Biochemist: A leucine sits on one helix of this target, the peptidyl-tRNA hydrolase from Agaricomycotina, with a loop and a strand just beyond it. The binder is a nanobody.

Target sequence: MQIVVRRDLLEAEGWGVGPLMAQVAHATAAVLHETKDAADTLAYMDDLKNMRKAVLQTTDEKSLRRLSELLLGASPSVPHHMWIEQPEDVPTCIALAPNRRDNRIKKALDKAGCRLWRG

Starting nanobody: QVQLVESGGGLVQPGGSLRLSCAASGSNIKIQFAGWYRQAPGEQRESVASMAGSGKTNYADSVKGRFTISRDNAKNTVALQMNSLKPEDTAVYYCHAAIQTGRSQRLYWGQGTQVTVSS

Predicted starting complex, target first:
Amino acid sequence: MQIVVRRDLLEAEGWGVGPLMAQVAHATAAVLHETKDAADTLAYMDDLKNMRKAVLQTTDEKSLRRLSELLLGASPSVPHHMWIEQPEDVPTCIALAPNRRDNRIKKALDKAGCRLWRG
Amino acid sequence: QVQLVESGGGLVQPGGSLRLSCAASGSNIKIQFAGWYRQAPGEQRESVASMAGSGKTNYADSVKGRFTISRDNAKNTVALQMNSLKPEDTAVYYCHAAIQTGRSQRLYWGQGTQVTVSS
């Protein structure tokens, strides 16, 4: 499953690595709970040995929101959860529901400037 | 308890017009972006029109120049003005939106409203 985190939270907004890890955990838990009855989520959760996650980065809030728009606009739309940290009202992270990474997902991630987290 | 409720469907003659409306209900909710989809019997659900958070619009080629998506942020509503309707526009029309509810933004579907274009 793919999880996309804003790189600017680390590099520009002064967030520590610990809080960023918490965002990943929040979004992941939320999307798995929301899609618990979906076939792809059931298969993902049943196979703990191969429970892989790709943590990706995107530049900023604008690109993170662009990803959500592209996922809605896909055919079929791609289930995902965007975590909003409170009280700051800051979107931090998107977790896609477990999926078979196909061309519509590859295109959405690419158009939103998502790439593997480095560093 | 987020609900998307469509209205404005019905029976109309070819060349006629309809205005669909989609209202989001619930506490502390905000439609971030939305689109309209349609599904005819025996066909796959297809995107008709969408509006990004920025207000940028996209339309299916089959409806360009005839349909107009609009949004009222104050009322938390999205509308689809459908002009010059054709029999091939007959379908169930669905509102599909990304809605923020506090710490979460996820995708929602409305229940659908029937549009029938027939003489």

Structural biologist: Every structure and binding effect here is computed, not measured. Numbering runs sequentially along each chain, with no antibody scheme. Each mutant is made from the best design so far, the reference, and compared with it.

Biochemist: Is L107F, in the nanobody's CDR3, expected to enhance or reduce affinity?

Structural biologist: It is expected to reduce it, so Leu107 stays. Neither this mutant nor the starting design docks convincingly, so contacts cannot explain why.

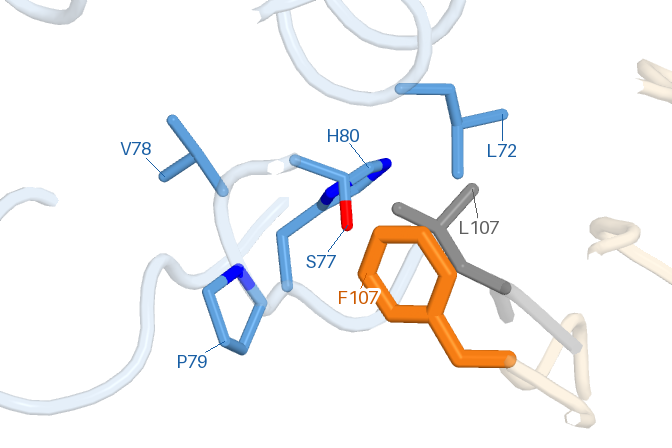
L107F, with the old side chain in gray, the new one in orange, and target Leu72, Pro79 and His80 in blue. The close-ups each come from a single predicted structure, whose polar contacts are dashed; the text goes by what most predictions agree on, which may be fewer bonds.

Biochemist: F33M in CDR1, with G102R and S104A in CDR3: keep or toss?

Structural biologist: Keep; predicted binding improves, and a defined pose appears. Met33 rests against Glu69 and Leu72 on the target's helix, Arg102 hydrogen-bonds to target Gln86, and Ala104 lies against His81 on the target's strand. The mutations arrive together, so none can take sole credit.

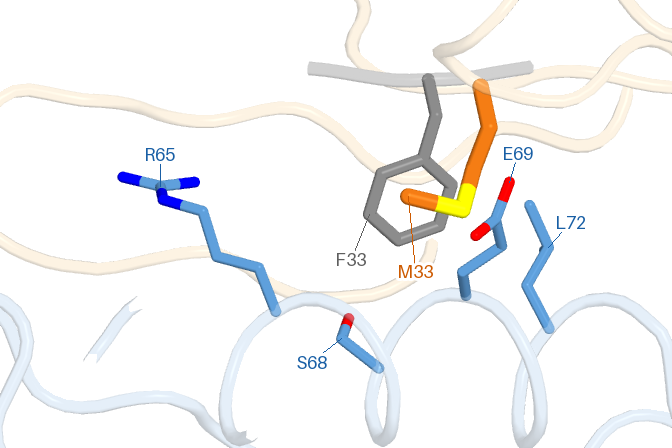
F33M, with target Glu69 and Leu72.

Biochemist: How is binding affected by A98Y, R103M and A104S, all in CDR3?

Structural biologist: Very negatively, in the prediction, so they are dropped. In the reference, Ala98 grazes target Leu72, Arg103 pairs backbone to backbone with target Ile84, and Ala104 meets target His81. The mutant has no reliable pose. Tyrosine may be too large for the space at 98, but its effect is not isolated.

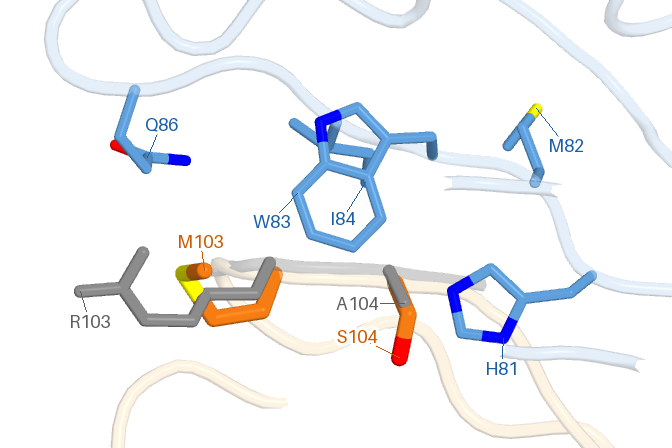
R103M and A104S, with target His81, Trp83 and Ile84.

Biochemist: Should L107V raise or lower affinity?

Structural biologist: It is expected to lower it sharply, and the reference stands. Leu107 now lies against target Leu72 and His80, whereas with valine the docking becomes uncertain. The shorter side chain probably cannot reach far enough.

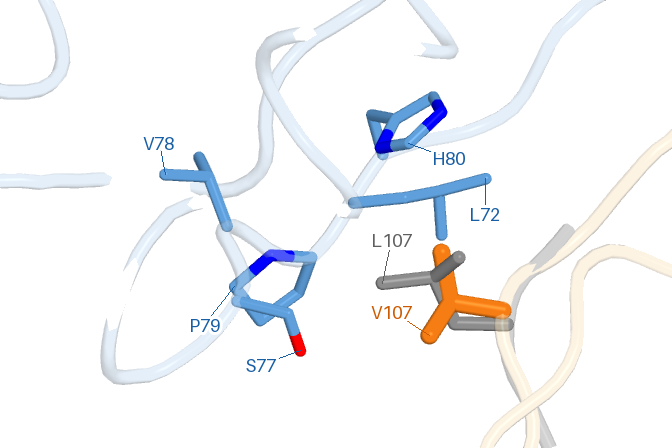
L107V, with target Leu72 and His80.

Biochemist: Q100Y in CDR3: keep or toss, binding-wise?

Structural biologist: Toss; modelled binding worsens greatly. Gln100 hydrogen-bonds to target Arg65 and leans on target Ile84, and the tyrosine version finds no settled position. A bulky ring may not fit where a slender polar side chain does.

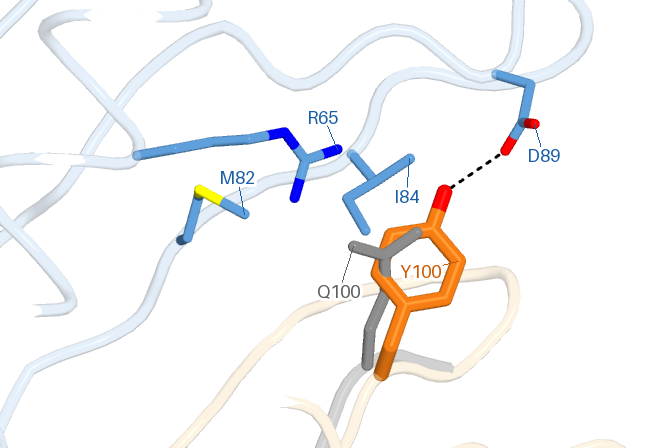
Q100Y, with target Arg65 and Ile84.

Biochemist: How do Q32R in CDR1 and Q105L in CDR3 affect binding?

Structural biologist: Positively, by the prediction, making this the new reference. Leu105 gives up glutamine's hydrogen bonds to target Arg65 and Ser68 but retains the backbone pairing and packing with target Met82. Gln32 only brushes that Arg65, while Arg32 puts a like charge near it. Leucine's hydrophobic match with methionine may outweigh these costs, though the mutations are not separated.

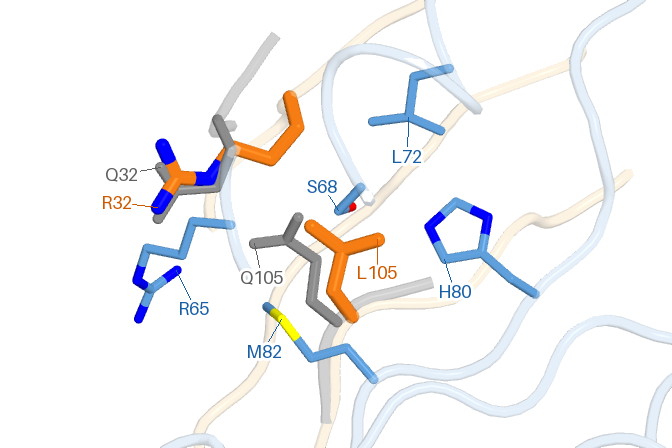
Q105L and Q32R, with target Arg65, Ser68 and Met82.

Biochemist: On this background, is L107V expected to be enhancing or reducing?

Structural biologist: Expected to be strongly reducing again, so it is discarded. Leucine here touches target Leu72 and Pro79, and valine leaves no credible pose. That again suggests a need for reach.

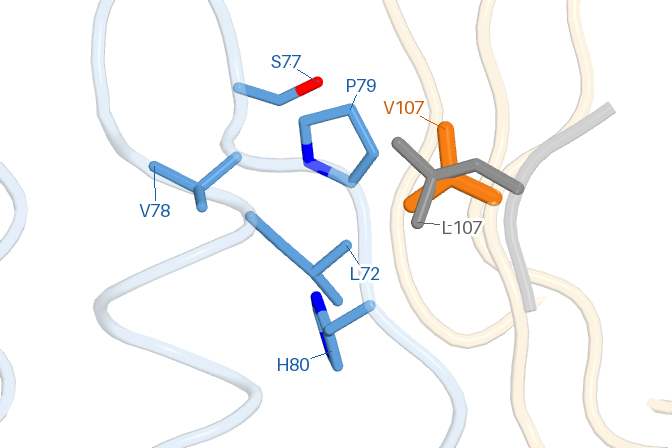
L107V, with target Leu72 and Pro79.

Biochemist: And L107F on this background: keep or toss?

Structural biologist: Keep; computed binding improves. The ring retains target Leu72 and Pro79 and adds Ser77, Val78 and His80. Binder Leu105 also gains contact with target Leu72 and His80, although binder His96 loses a hydrogen bond to Ser77 and binder Ala98 leaves Leu72. The same mutation hurts the starting design, so the larger ring probably pays only once other residues position the loop.

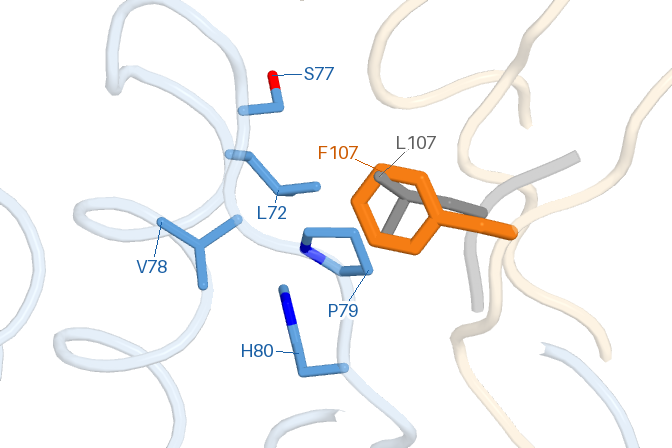
L107F, with target Leu72, Ser77, Val78, Pro79 and His80.

Biochemist: How is binding affected by R32A?

Structural biologist: It isn't, really, in the prediction, and Arg32 stays. In this reference the arginine forms a salt bridge with target Glu69, while alanine merely skims target Leu72. That bridge seems to be worth little.

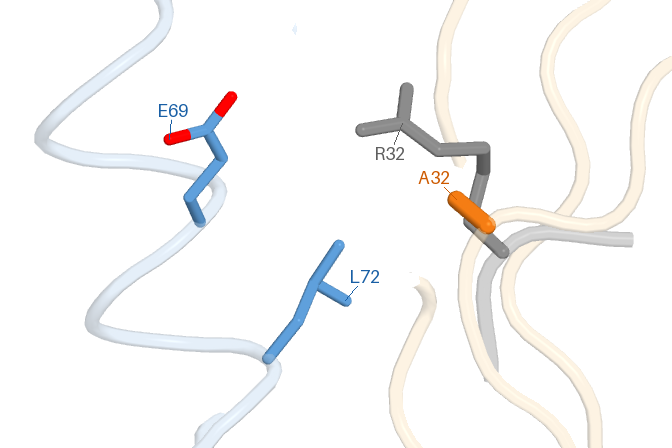
R32A, with target Glu69 and Leu72.

Biochemist: Are R102S, A104Y and F107T together likely to enhance or reduce affinity?

Structural biologist: They are predicted to reduce it heavily, and none is kept. The reference has Arg102 in a backbone hydrogen bond with target Gln86, Ala104 against target His81, and Phe107 across the target's helix and loop. The mutant cannot be placed reliably. Losing the ring or crowding position 104 could each contribute.

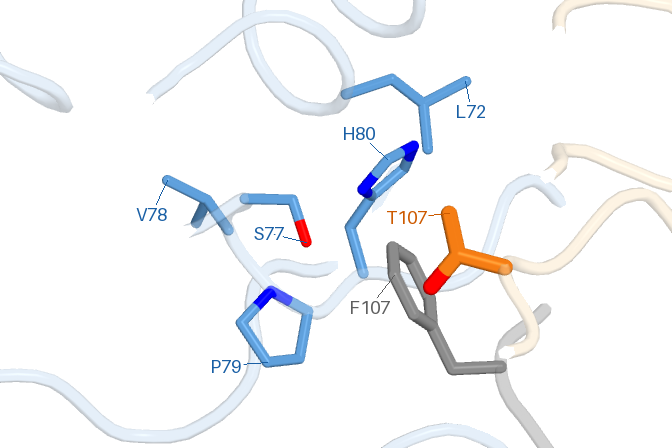
F107T, with target Leu72, Pro79 and His80.

Biochemist: N28G in CDR1, with T101N and A104S in CDR3: keep or toss?

Structural biologist: Toss; predicted binding is far worse, with no clear pose. In the reference, Asn28 makes no lasting contact, Thr101 just brushes target Ile84, and Ala104 sits against target His81. Serine at 104 recurs in poorly docked designs, which hints that alanine suits the spot, but it is never changed alone.

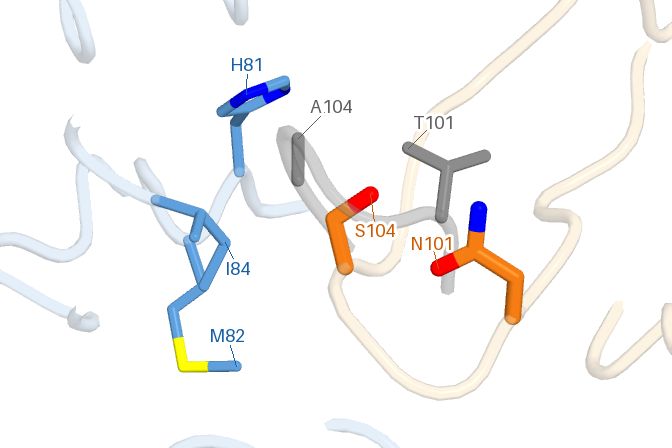
A104S and T101N, with target His81 and Ile84.

Biochemist: How does Q100E affect binding?

Structural biologist: Positively, as modelled, and it joins the reference. Gln100 by now only grazes target Arg65 and Ile84, whereas glutamate forms a salt bridge with the first and rests on the second. Binder Ala98 regains target Leu72 as binder Leu105 loses it. The likely gain is a complementary charge in nearly the same shape.

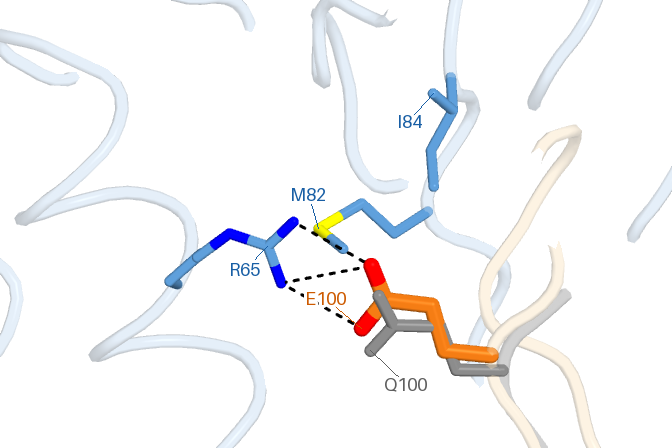
Q100E, with target Arg65 and Ile84.

Biochemist: Is R32F expected to strengthen or weaken binding?

Structural biologist: Expected to weaken it, so arginine remains. Phenylalanine removes the like charge near target Arg65 and reaches target Leu72. However, binder Met33 and Ala98 lose that leucine, and binder Leu105 loses target His80. The ring seems to win its contact at the expense of others.

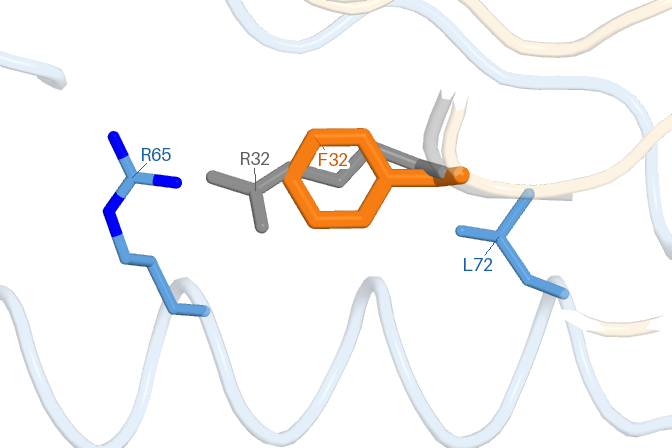
R32F, with target Arg65 and Leu72.

Biochemist: R102L, L105Q and R106G in CDR3: keep or toss?

Structural biologist: Toss; computed binding falls steeply and the pose becomes unreliable. In the reference, Arg102 bonds to target Gln86 and forms a salt bridge with target Asp89, Arg106 forms another with target Glu34, and Leu105 covers target His80 and Met82. Removing charge pairing and hydrophobic packing together is probably too much.

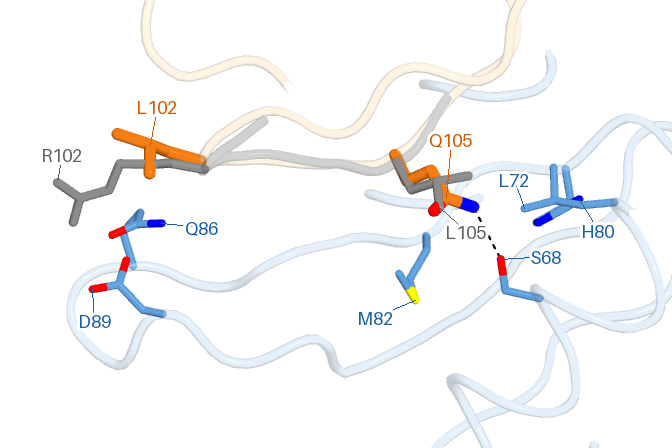
L105Q and R102L, with target His80, Met82, Gln86 and Asp89.

Biochemist: What happens to binding with E100R, R102Y and L105I?

Structural biologist: It is predicted to suffer badly, and the reference holds. No convincing pose remains. Arg100 would face target Arg65 with a like charge, and Tyr102 cannot form the salt bridge to target Asp89. Ile105 reshapes the side chain beside target Met82, but the charge changes are the likelier causes.

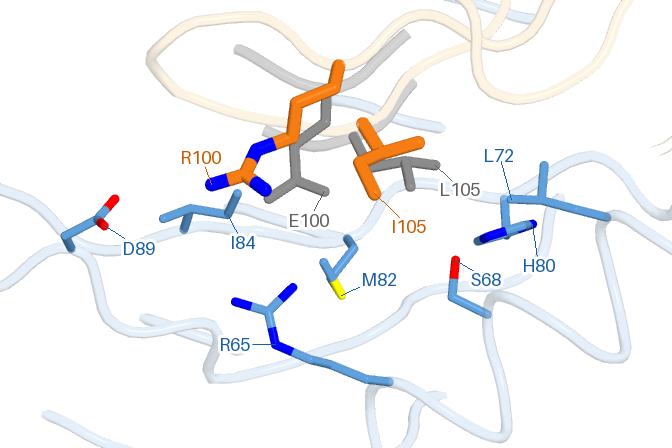
L105I and E100R, with target Arg65, Met82 and Ile84.

Biochemist: Should K30I and I31L in CDR1, with A52L in CDR2, enhance or reduce affinity?

Structural biologist: They are expected to enhance it, and all are carried forward. Positions 30 and 31 make no persistent target contact before or after. Nor does Ala52, but Leu52 reaches target Leu72 and Gly73. That added hydrophobic cover is a plausible cause, though it is not isolated.

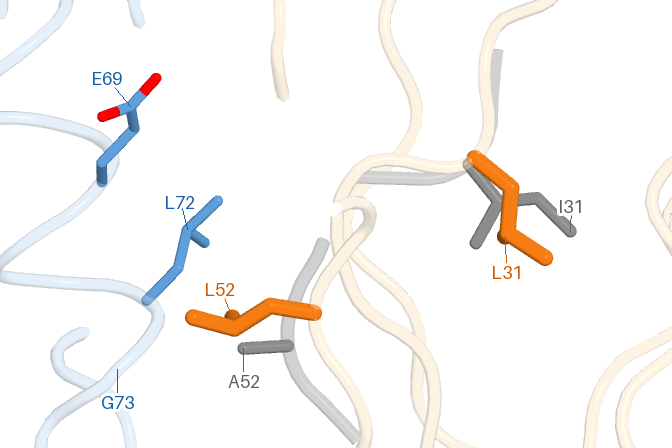
A52L and I31L, with target Leu72 and Gly73.

Biochemist: G53L in CDR2: keep or toss?

Structural biologist: Keep; predicted binding improves. Neither glycine nor leucine touches the target consistently, so the contacts do not explain the gain.

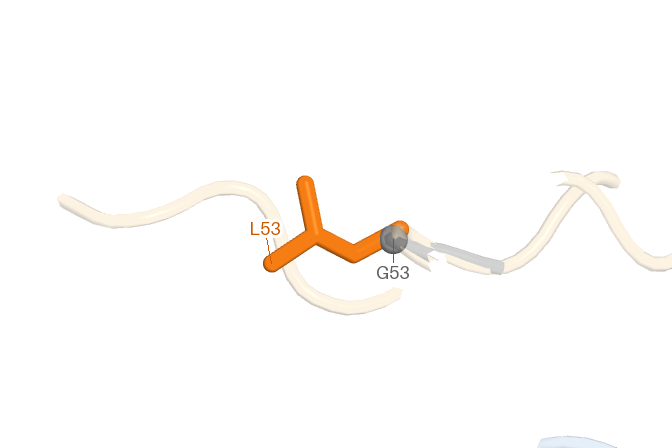
G53L, with no target residue near enough to be drawn.

Biochemist: How is binding affected by L52A and K56R in CDR2, plus R102H?

Structural biologist: Negatively, in the model, so the reference is unchanged. Ala52 no longer reaches target Leu72 and Gly73. Binder Lys56 and Asn58 both hydrogen-bond to the backbone of that glycine, and the mutant loses these bonds, with Arg56 only skimming target Glu69 and Gly73. His102 preserves the backbone hydrogen bond with target Gln86, which points toward CDR2 as the cause.

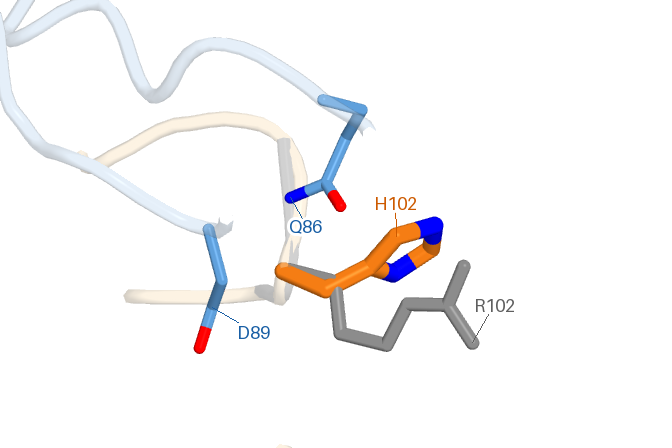
R102H, with target Gln86 and Asp89.

Biochemist: Is L105I alone expected to be enhancing or reducing?

Structural biologist: Expected to be neither, and Leu105 stays. Isoleucine keeps the backbone pairing and packing with target Met82 but loses target His80, while binder Arg106 picks up target His81. This suggests that the earlier mutant containing L105I suffers mainly from E100R, R102Y or both.

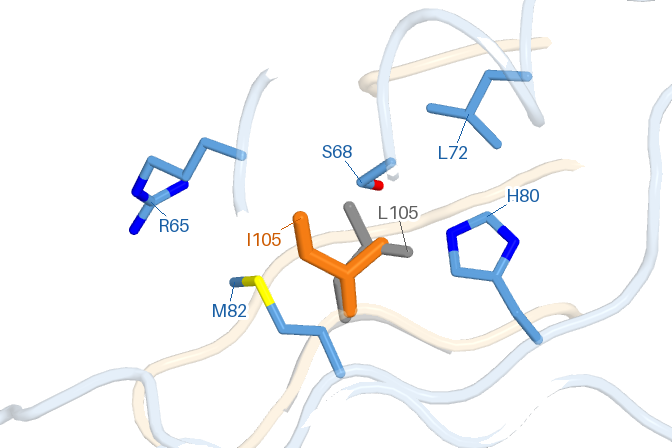
L105I, with target His80 and Met82.

Biochemist: Which design comes out best overall?

Structural biologist: The one carrying K30I, I31L, Q32R, F33M, A52L, G53L, Q100E, G102R, S104A, Q105L and L107F. It is predicted to bind far better than the start, with a confidently modelled interface.

Final nanobody: QVQLVESGGGLVQPGGSLRLSCAASGSNIILRMAGWYRQAPGEQRESVASMLLSGKTNYADSVKGRFTISRDNAKNTVALQMNSLKPEDTAVYYCHAAIETRRALRFYWGQGTQVTVSS

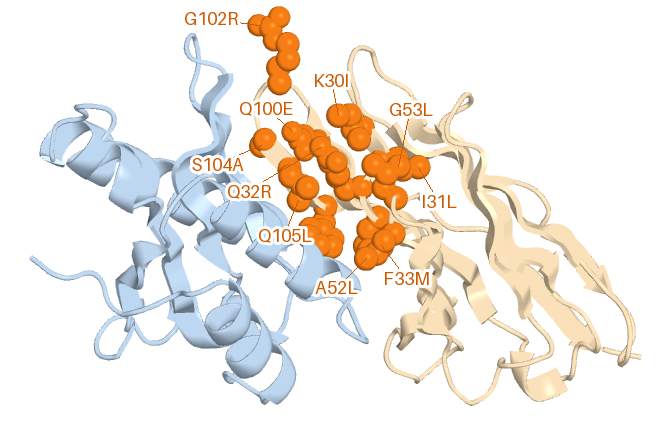
The final complex, with the target in pale blue, the binder in pale orange and the side chains that differ from the start as orange spheres.

Biochemist: So what does this target want from a binder?

Structural biologist: The predictions favor a CDR3 lying along the target's strand, with the backbones of binder Arg103 and Leu105 paired to target Ile84 and Met82. Leucine or isoleucine serves at 105, and a small alanine appears to suit 104. Around that pairing they favor complementary polar groups: Glu100 against target Arg65 and, on less direct evidence, Arg106 against target Glu34 and Arg102 by target Gln86.

They also favor hydrophobic cover over target Leu72, from binder Met33, Leu52, Ala98 and, once the pose is established, Phe107. Binder Lys56 and Asn58 hold the backbone of the neighboring target Gly73.

On the binder, they disfavor a short side chain at 107, tyrosine at 100 and phenylalanine at 32, where arginine and alanine do about equally well. The combined mutants suggest also avoiding bulk at 98, serine or tyrosine at 104, a positive charge at 100, and stripping the arginines from CDR3.